# Side-chain changes in a nanobody against a PspA/IM30 family protein

Target, a PspA/IM30 family protein from Rubrobacteraceae, possibly a single domain: MGTIRLRSFPGVARRAIGRLFGRRKKAPTPDMALISRAASAIREYASEHAALFERAERLREKADRLERAGIPSESAANRAERARMEVETGLLALRASFASSAGGSAGERAFDHEVERLYPTLGVPGQ

Starting nanobody (VHH): QVQLQESGGGLVQAGGSLRLSCAASGNISSFYLMGWYRQAPGKEREFVASILSDGRTIYADSVKGRFTISRDNAKNTVYLQMNSLKPEDTAVYYCAVIERGPSVFRGGYSYWGQGTQVTVSS

The predicted pose of the binder on its target:
């Protein structure tokens, strides 16, 4: 089978196995130094590409206003999606560069954590 | 559900080339992006390259200039052309897709292939 689903198996085994002799029982969290560095990198990138981020936000807001007014527009939704993809494409490239110089997978987790915090509207849950 | 099948891996001398293919059972024009990830023994999976639904591409710094991602919508297939291969490129390469919807940074539906081995000998 060539497909790997990201949905994990039932979590009962994780809970039952709980690290009883582990000194730290917290769920894995990104290193706070990596989080700070990721936030700085993301903010610098966003400043350098402010027009891209502003356009994406304007188009998202326009599409949302039309939907709330009961007159949704497929054209407005498509433009907002394309602008969002441009922002996400740039952030994915930055993510790859950041992780390669900072922590590998831990760097990726820190980066994703900060994107979600700084730009909570990039991904619309449930869509 | 989407099925992904990688092919094209193998053993190659350093400096050589390979082309990986990832065939999808669904319409790839409906995906937000398709990409390649790799995992070397004892290391975590890392991003290699991706191609978005509008054709734009993203590469990890370690492969820029050497690897090229492309797609053929008619064949529902994504390709990774790997040139100037190095022993450090040795890994299992996975194809992955993200469907339109939630951002890649917040998780969403995604599908992974089962992987194809690339081994680069010195």
């Amino acid at each position: 089978m060539g497909t790997i689903r990201l949905r994990s198996f039932p979590g009962v085994a994780r809970r039952a196995i709980g690290r009883l002799f582990g000194r730290r029982k917290k769920a894995p969290t990104p290193d706070m130094a990596l989080i700070s560095r990721a936030a700085s990198a993301i903010r610098e990138y966003a400043s350098e590409h402010a027009a891209l981020f502003e356009r994406a936000e304007r188009l998202r807001e326009k599409a949302d206003r039309l939907e709330r007014a009961g007159i949704p527009s497929e054209s407005a939704a498509n433009r907002a999606e394309r602008a969002r993809m441009e922002v996400e494409t740039g952030l994915l490239a930055l993510r790859a560069s950041f992780a390669s110089s900072a922590g590998g997978s831990a760097g990726e987790r820190a980066f994703d954590h900060e994107v979600e915090r700084l730009y909570p509207t990039l991904g619309v849950p449930g869509q | 559900q989407v099925q992904l099948q990688e092919s094209g891996g193998g053993l190659v001398q350093a400096g050589g080339s390979l082309r990986l293919s990832c065939a999808a059972s669904g319409n790839i024009s409906s995906f937000y992006l398709m990409g390649w990830y790799r995992q070397a023994p004892g290391k975590e999976r890392e991003f290699v390259a991706s191609i978005l639904s509008d054709g734009r591409t993203i590469y990890a710094d370690s492969v820029k200039g050497r690897f090229t991602i492309s797609r053929d919508n008619a064949k529902n297939t994504v390709y990774l052309q790997m040139n100037s291969l190095k022993p450090e490129d040795t890994a299992v390469y996975y194809c992955a897709v993200i469907e339109r919807g939630p951002s890649v940074f917040r998780g969403g539906y995604s599908y992974w292939g089962q992987g194809t081995q690339v081994t680069v000998s010195s």

The site is a largely helical surface where the target's Met85, Leu91, Leu92, Phe111 and Val115 lie among charged residues such as Glu81, Glu86 and Glu88. A loop containing Pro120 borders it. The nanobody meets this surface with its three CDR loops and part of its framework. Numbering is sequential along each chain and follows no antibody scheme.

All structures and binding changes here are predictions from a computational model, not observations. Each mutant is built on and compared with the template, the best design so far.

## Aromatic contacts and the edge of CDR2

Mutant 1, p.Tyr32Thr + p.Phe105Leu, ranks worse than the starting template. In CDR1, Tyr32 lies against the target's Met85 and hydrogen-bonds to its Glu88. In CDR3, Phe105 nestles among target Glu88, Leu91, Leu92, Arg95, Phe111 and Val115. The model cannot place the mutant reliably. Both replacements are smaller and may leave surface uncovered, but their effects cannot be separated.

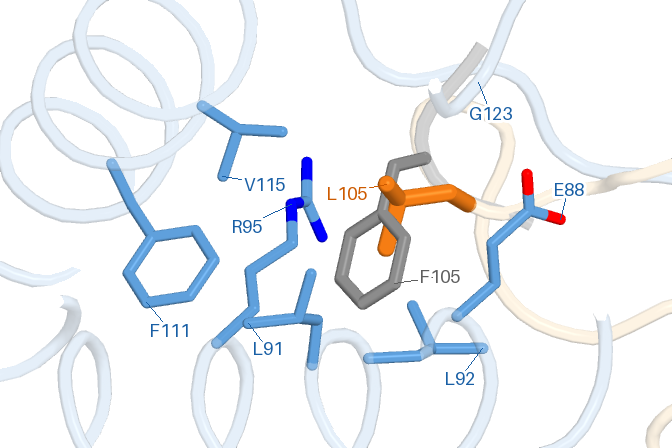
The p.Phe105Leu change near target Leu91, Leu92, Phe111 and Val115, with the old side chain in gray, the new one in orange and target residues in blue. These views use one predicted model apiece and draw its polar contacts as dashes; the description keeps to bonds found in a majority of the models.

Mutant 2 carries p.Arg56Tyr, and predicted affinity decreases. Arg56, in CDR2, rests against the target's Glu86, while the tyrosine version has no dependable binding geometry. A flexible, positive side chain plausibly suits this acidic neighbor better than a neutral ring.

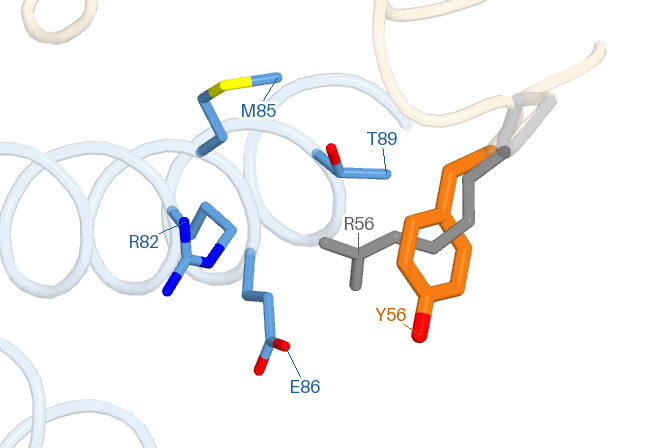
The p.Arg56Tyr change, overlaid on the template's pose, with target Arg82, Met85, Glu86 and Thr89.

Mutant 3, p.Gly101Met + p.Phe105Tyr, is computed to be unfavorable. Gly101 in CDR3 only grazes target Arg84 and Gln127, and the mutant's placement is uncertain. Methionine could crowd or restrict the loop, or the added hydroxyl at 105 could sit poorly in the largely nonpolar patch. Either change might be responsible.

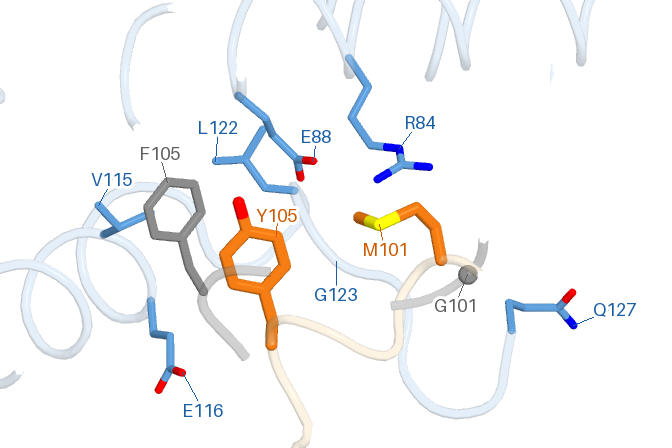
The p.Gly101Met + p.Phe105Tyr changes on the template's pose, with target residues including Arg84, Glu88, Val115 and Gln127.

## Around target Glu88 and the base of CDR3

With p.Ser103Met, mutant 4 ranks about level with the template. Ser103 in CDR3 hydrogen-bonds to target Glu88, whereas methionine finds no lasting partner. The nanobody shifts: its Pro102 gains contact with target Pro125, its Glu44 loses a hydrogen bond to target Ser105, and its Val104 leaves target Leu92. The serine's bond appears dispensable here, and the template keeps serine.

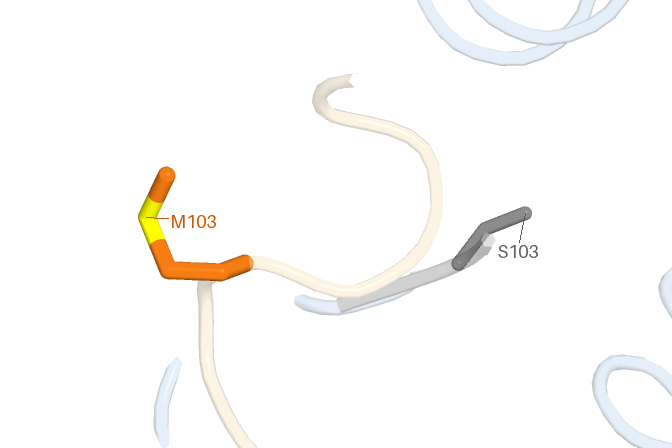
The p.Ser103Met change, with the old binder overlaid on the new pose and no target residue near enough to draw.

Mutant 5, p.Tyr32Phe, leaves predicted affinity essentially unchanged. Removing the hydroxyl costs the hydrogen bond to target Glu88, but the ring still lies against Met85 and Glu88 and, in a shifted pose, also reaches Leu92. This suggests that ring packing can make up for the missing bond. Tyr32 stays in the template.

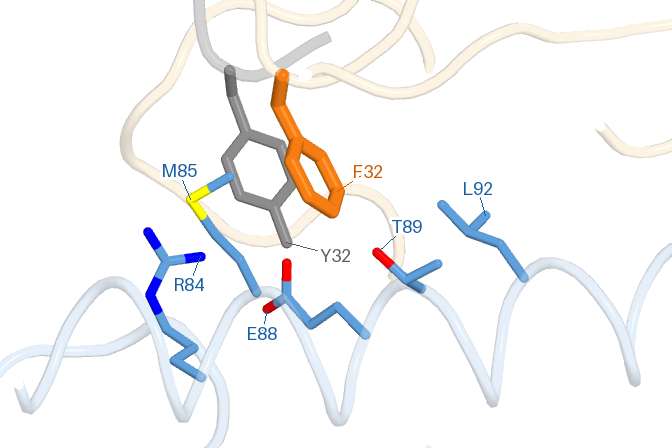
The p.Tyr32Phe change beside target Met85, Glu88 and Leu92.

Mutant 6 introduces p.Ser110Gly near the end of CDR3 and ranks worse. Ser110 has no persistent contact with the target, yet the glycine mutant cannot be positioned with confidence. Contacts do not explain this, though an effect on the loop's shape is possible.

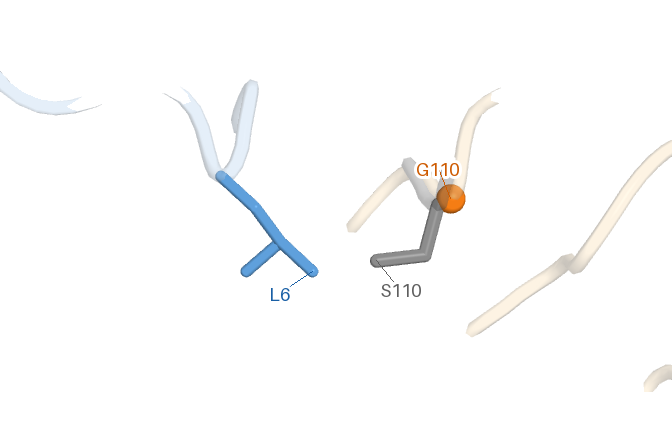
The p.Ser110Gly change on the template's pose, with target Leu6.

## CDR2 and the neighboring hydrophobic surface

For mutant 7, p.Arg56Pro, the computed effect is unfavorable. The arginine that meets target Glu86 gives way to a short, uncharged ring, and no reliable complex emerges. Proline also constrains the backbone, which could add to the cost of losing the charge.

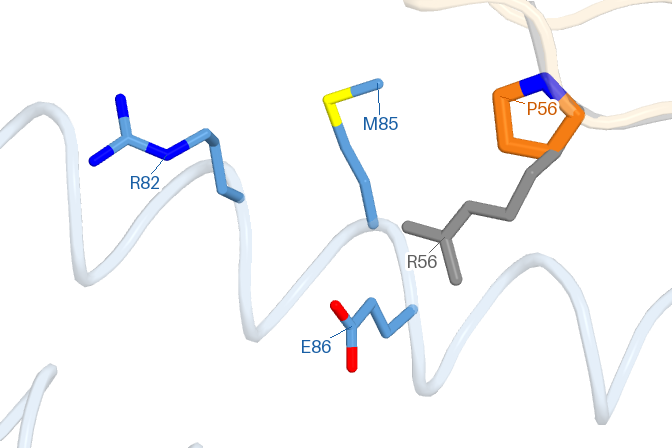
The p.Arg56Pro change on the template's pose, near target Arg82, Met85 and Glu86.

Predicted affinity decreases for mutant 8, p.Phe105His, whose binding mode is left unresolved. This change isolates position 105. Histidine keeps an aromatic ring but is smaller and more polar, so it probably makes a poor partner for the target's Leu91, Leu92, Phe111 and Val115. The leucine and tyrosine mutants are consistent with a preference for phenylalanine, although each carries a second change.

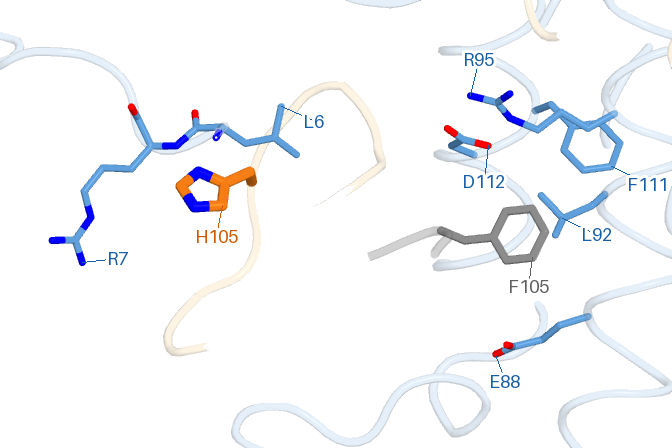
The p.Phe105His change on the template's pose, with target residues including Glu88, Leu92, Arg95 and Phe111.

Mutant 9, p.Arg56Ile, ranks worse. Isoleucine offers a branched hydrocarbon where arginine lies against target Glu86, and the model settles on no clear pose. Nonpolar bulk seems an inadequate substitute for reach and positive charge.

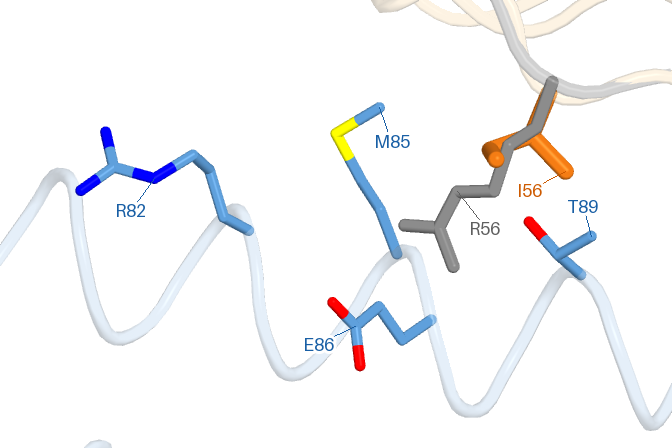
The p.Arg56Ile change on the template's pose, beside target Met85, Glu86 and Thr89.

Mutant 10 combines p.Leu33Gln + p.Asp54Leu, and the pair is computed to be unfavorable. Leu33 in CDR1 only brushes target Leu92, and Asp54 in CDR2 is similarly marginal at target Met85. Such light contacts do not account for the mutant's uncertain placement. Either residue might help shape its own loop.

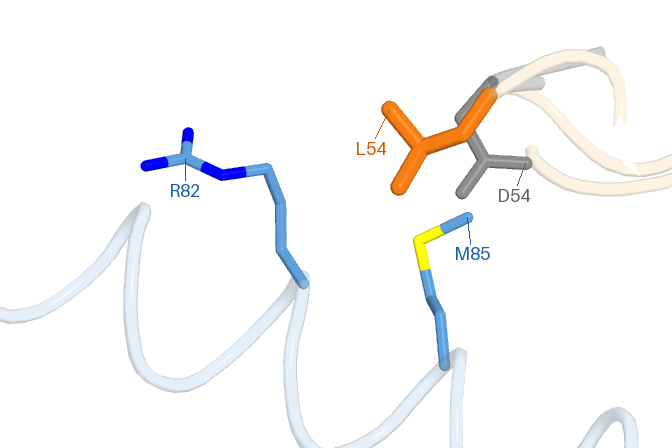
The p.Asp54Leu change on the template's pose, with target Arg82 and Met85.

In mutant 11, p.Arg56Leu, predicted affinity decreases. No trustworthy pose remains to show what replaces the contact with target Glu86. Tyrosine, proline, isoleucine and leucine differ in shape but all lack a positive charge, which points to charge, perhaps together with length, as the useful property at 56.

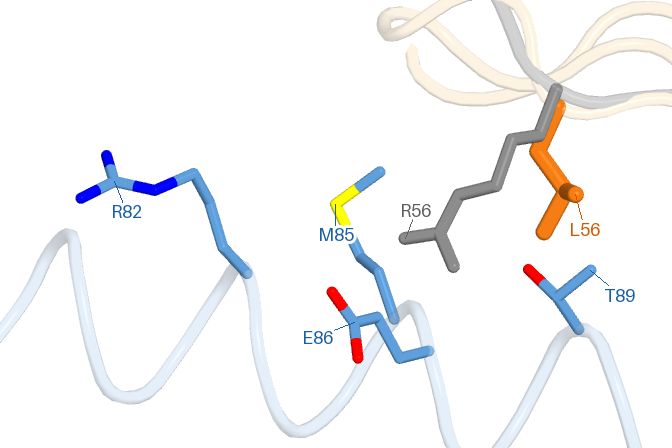
The p.Arg56Leu change on the template's pose, near target Arg82, Met85, Glu86 and Thr89.

Mutant 12, p.Leu52Phe + p.Ile58Val, ranks far better. Both positions belong to CDR2. Leu52 touches target Met85 and Thr89, and phenylalanine extends that coverage to Glu88 and Leu92. Valine at 58 keeps the isoleucine's contacts with target Thr89, Leu92 and Ala93. As the pose adjusts, the nanobody's Tyr32 reaches target Arg84 and its Arg56 reaches target Thr89.

A broad ring beside a trimmed neighbor may fit the helix more closely, but neither change is tested alone, so the credit belongs to the pair. This mutant becomes the template.

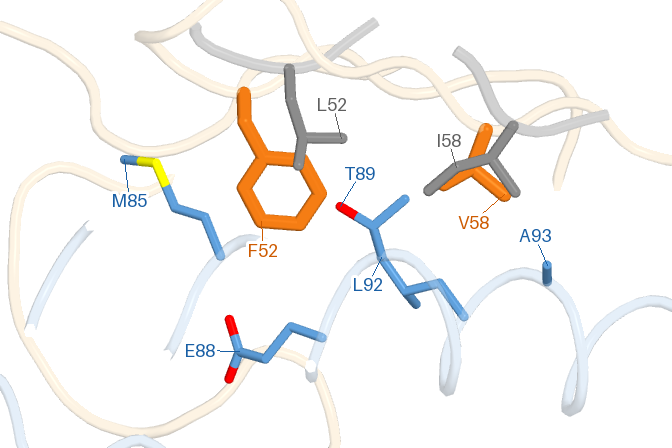
The p.Leu52Phe + p.Ile58Val changes against target Met85, Glu88, Thr89, Leu92 and Ala93.

Mutant 13, p.Arg56Leu + p.Ser110Asp, brings a large decrease in predicted affinity. In this template Arg56 lies along target Met85, Glu86 and Thr89, while Ser110 still has no regular partner. The model is unsure where the mutant sits. The result agrees with the earlier leucine change at 56, though the aspartate may contribute too.

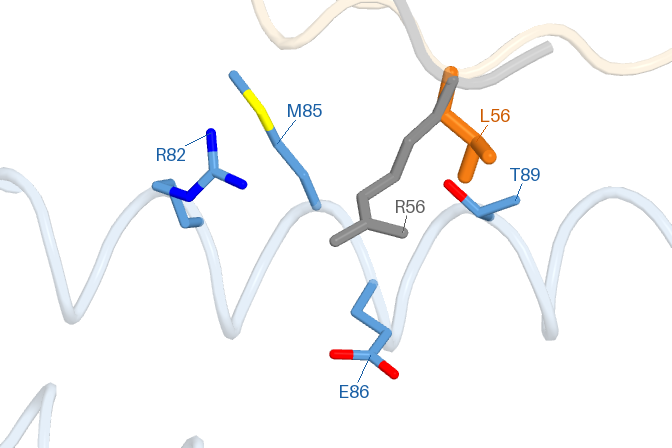
The p.Arg56Leu change overlaid on the pose of the Phe52 and Val58 template, with target Met85, Glu86 and Thr89.

## CDR3 and CDR1 at the charged borders

Mutant 14, p.Arg106Tyr + p.Tyr109Ile, ranks far worse. Arg106 in CDR3 forms a salt bridge with target Glu116 and a hydrogen bond to the backbone of target Pro120, whereas Tyr109 makes no sustained contact. The mutant yields no convincing pose. Losing arginine's polar interactions is a plausible cause, but Tyr109 could also be supporting the loop.

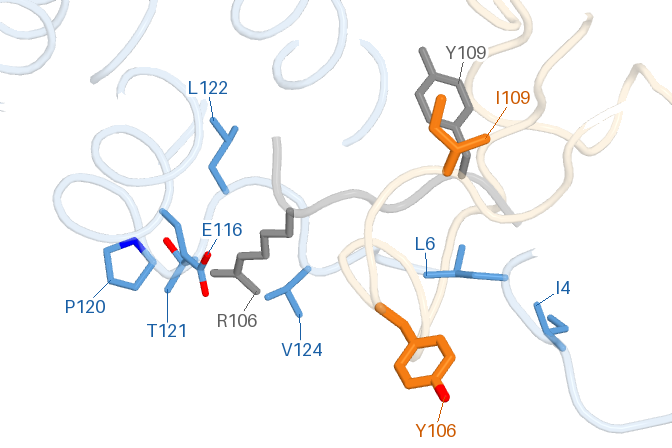
The p.Arg106Tyr + p.Tyr109Ile changes on the template's pose, with target residues including Glu116, Pro120 and Val124.

Mutant 15, p.Glu99Arg, is computed to be roughly neutral. Neither glutamate nor arginine at this CDR3 position engages the target consistently. The site has several acidic residues, but a charge reversal without a partner seems to offer little. The template retains Glu99.

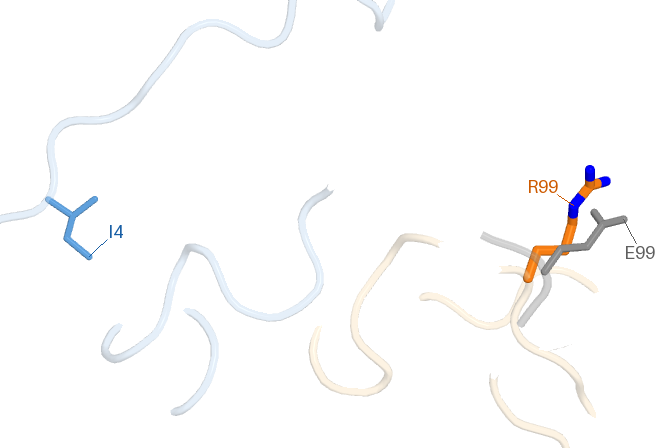
The p.Glu99Arg change, with target Ile4.

For mutant 16, p.Tyr32His, predicted affinity decreases sharply. Tyr32 now lies against target Glu81, Arg84 and Met85 and hydrogen-bonds to Arg84 and Glu88. Histidine keeps only the Met85 contact and the Glu88 bond, and the nanobody's Phe105 also loses contact with target Asp112. Since phenylalanine is tolerated at 32 in the starting template, a broad ring appears to matter more than the bond to Glu88.

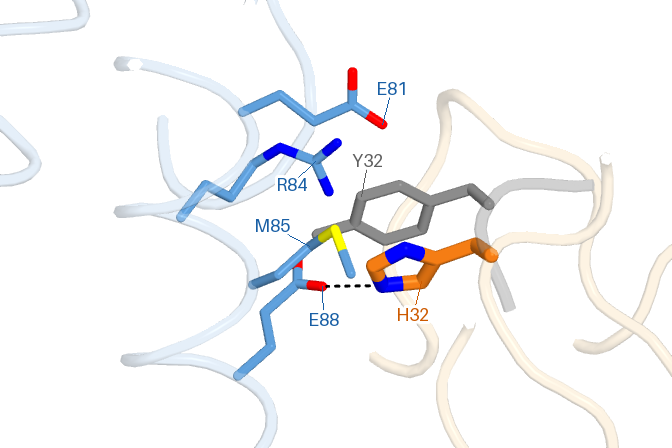
The p.Tyr32His change among target Glu81, Arg84, Met85 and Glu88.

Mutant 17 carries p.Pro102Gly, and predicted affinity increases. Pro102 in CDR3 only skims target Arg84 and Gly123, whereas glycine makes a backbone hydrogen bond to Arg84. Its neighbors gain hydrogen bonds too: Arg100 to target Asn78, the Gly101 backbone to target Glu81, and the Val104 backbone to target Glu88. The salt bridge from Arg106 to target Glu116 is lost.

Removing proline's ring probably frees the loop to lay its backbone along the helix's polar side chains, outweighing that loss. This mutant becomes the template.

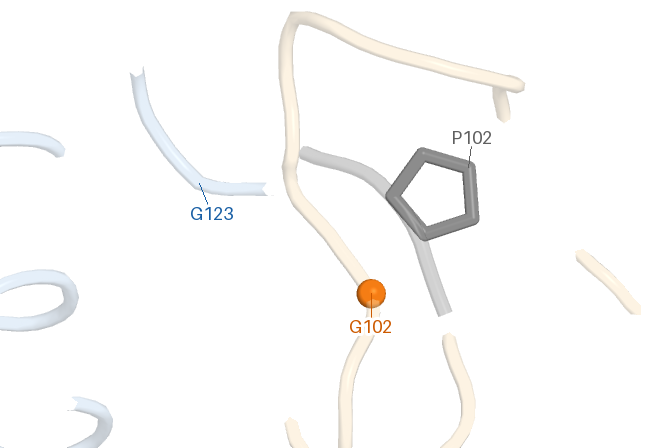
The p.Pro102Gly change, with the old binder overlaid on the new pose and target Gly123 drawn.

Mutant 18 applies p.Glu99Arg to this template and ranks about the same. Position 99 still has no stable contact with either side chain. Elsewhere, Phe52 picks up a contact with target Leu92 that this template lacks, while Ser103 loses one with target Gly123. The change is not carried forward.

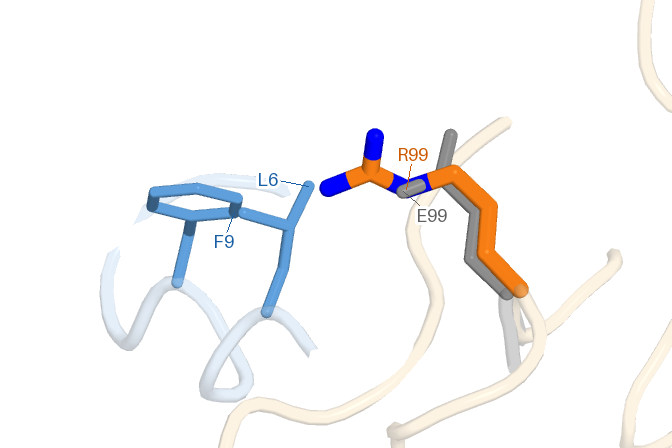
The p.Glu99Arg change, with the old binder overlaid on the new pose, near target Leu6 and Phe9.

## What the target wants from a binder

The best design overall is mutant 17, which carries p.Leu52Phe + p.Ile58Val + p.Pro102Gly. It ranks far better than the start, and its interface is modelled with confidence.

Final nanobody: QVQLQESGGGLVQAGGSLRLSCAASGNISSFYLMGWYRQAPGKEREFVASIFSDGRTVYADSVKGRFTISRDNAKNTVYLQMNSLKPEDTAVYYCAVIERGGSVFRGGYSYWGQGTQVTVSS

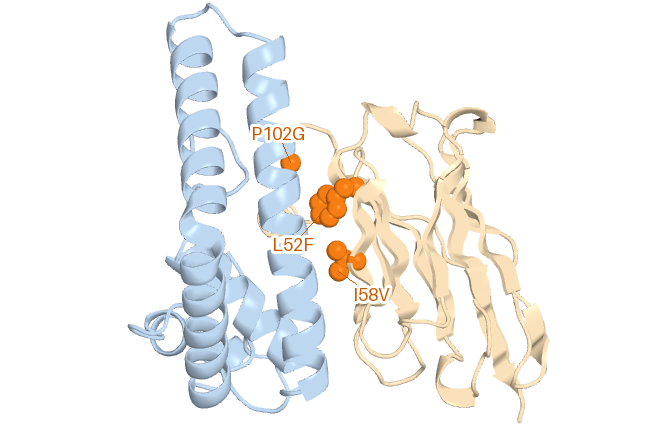
The final complex, with the target in pale blue, the nanobody in pale orange and side chains that differ from the start as orange spheres.

The predictions favor broad aromatic side chains at the center of the interface. Position 32 suits tyrosine, which covers target Glu81, Arg84, Met85 and Glu88, with phenylalanine comparable in the starting template. Phe52 and Val58 are favored as a pair over the target's stretch from Met85 to Ala93. Position 105 suits phenylalanine, set against target Leu91, Phe111 and Val115.

At the edges, the predictions favor keeping Arg56, which forms a salt bridge with target Glu86 in the final model. Arg106, bonded to the backbone of target Pro120, also looks worth keeping, although it is never changed alone. Glycine is preferred over proline at 102, where the CDR3 backbone meets target Glu81, Arg84 and Glu88. The nanobody's Arg100 pairs with target Glu81, and its framework residues Glu44, Phe47 and Asp61 add contacts, but these positions are untested.

The computed results argue against histidine at 32 or 105, the uncharged replacements tried at 56, and glycine at 110. Arginine at 99 and methionine at 103, neither of which finds a steady partner, bring no predicted gain.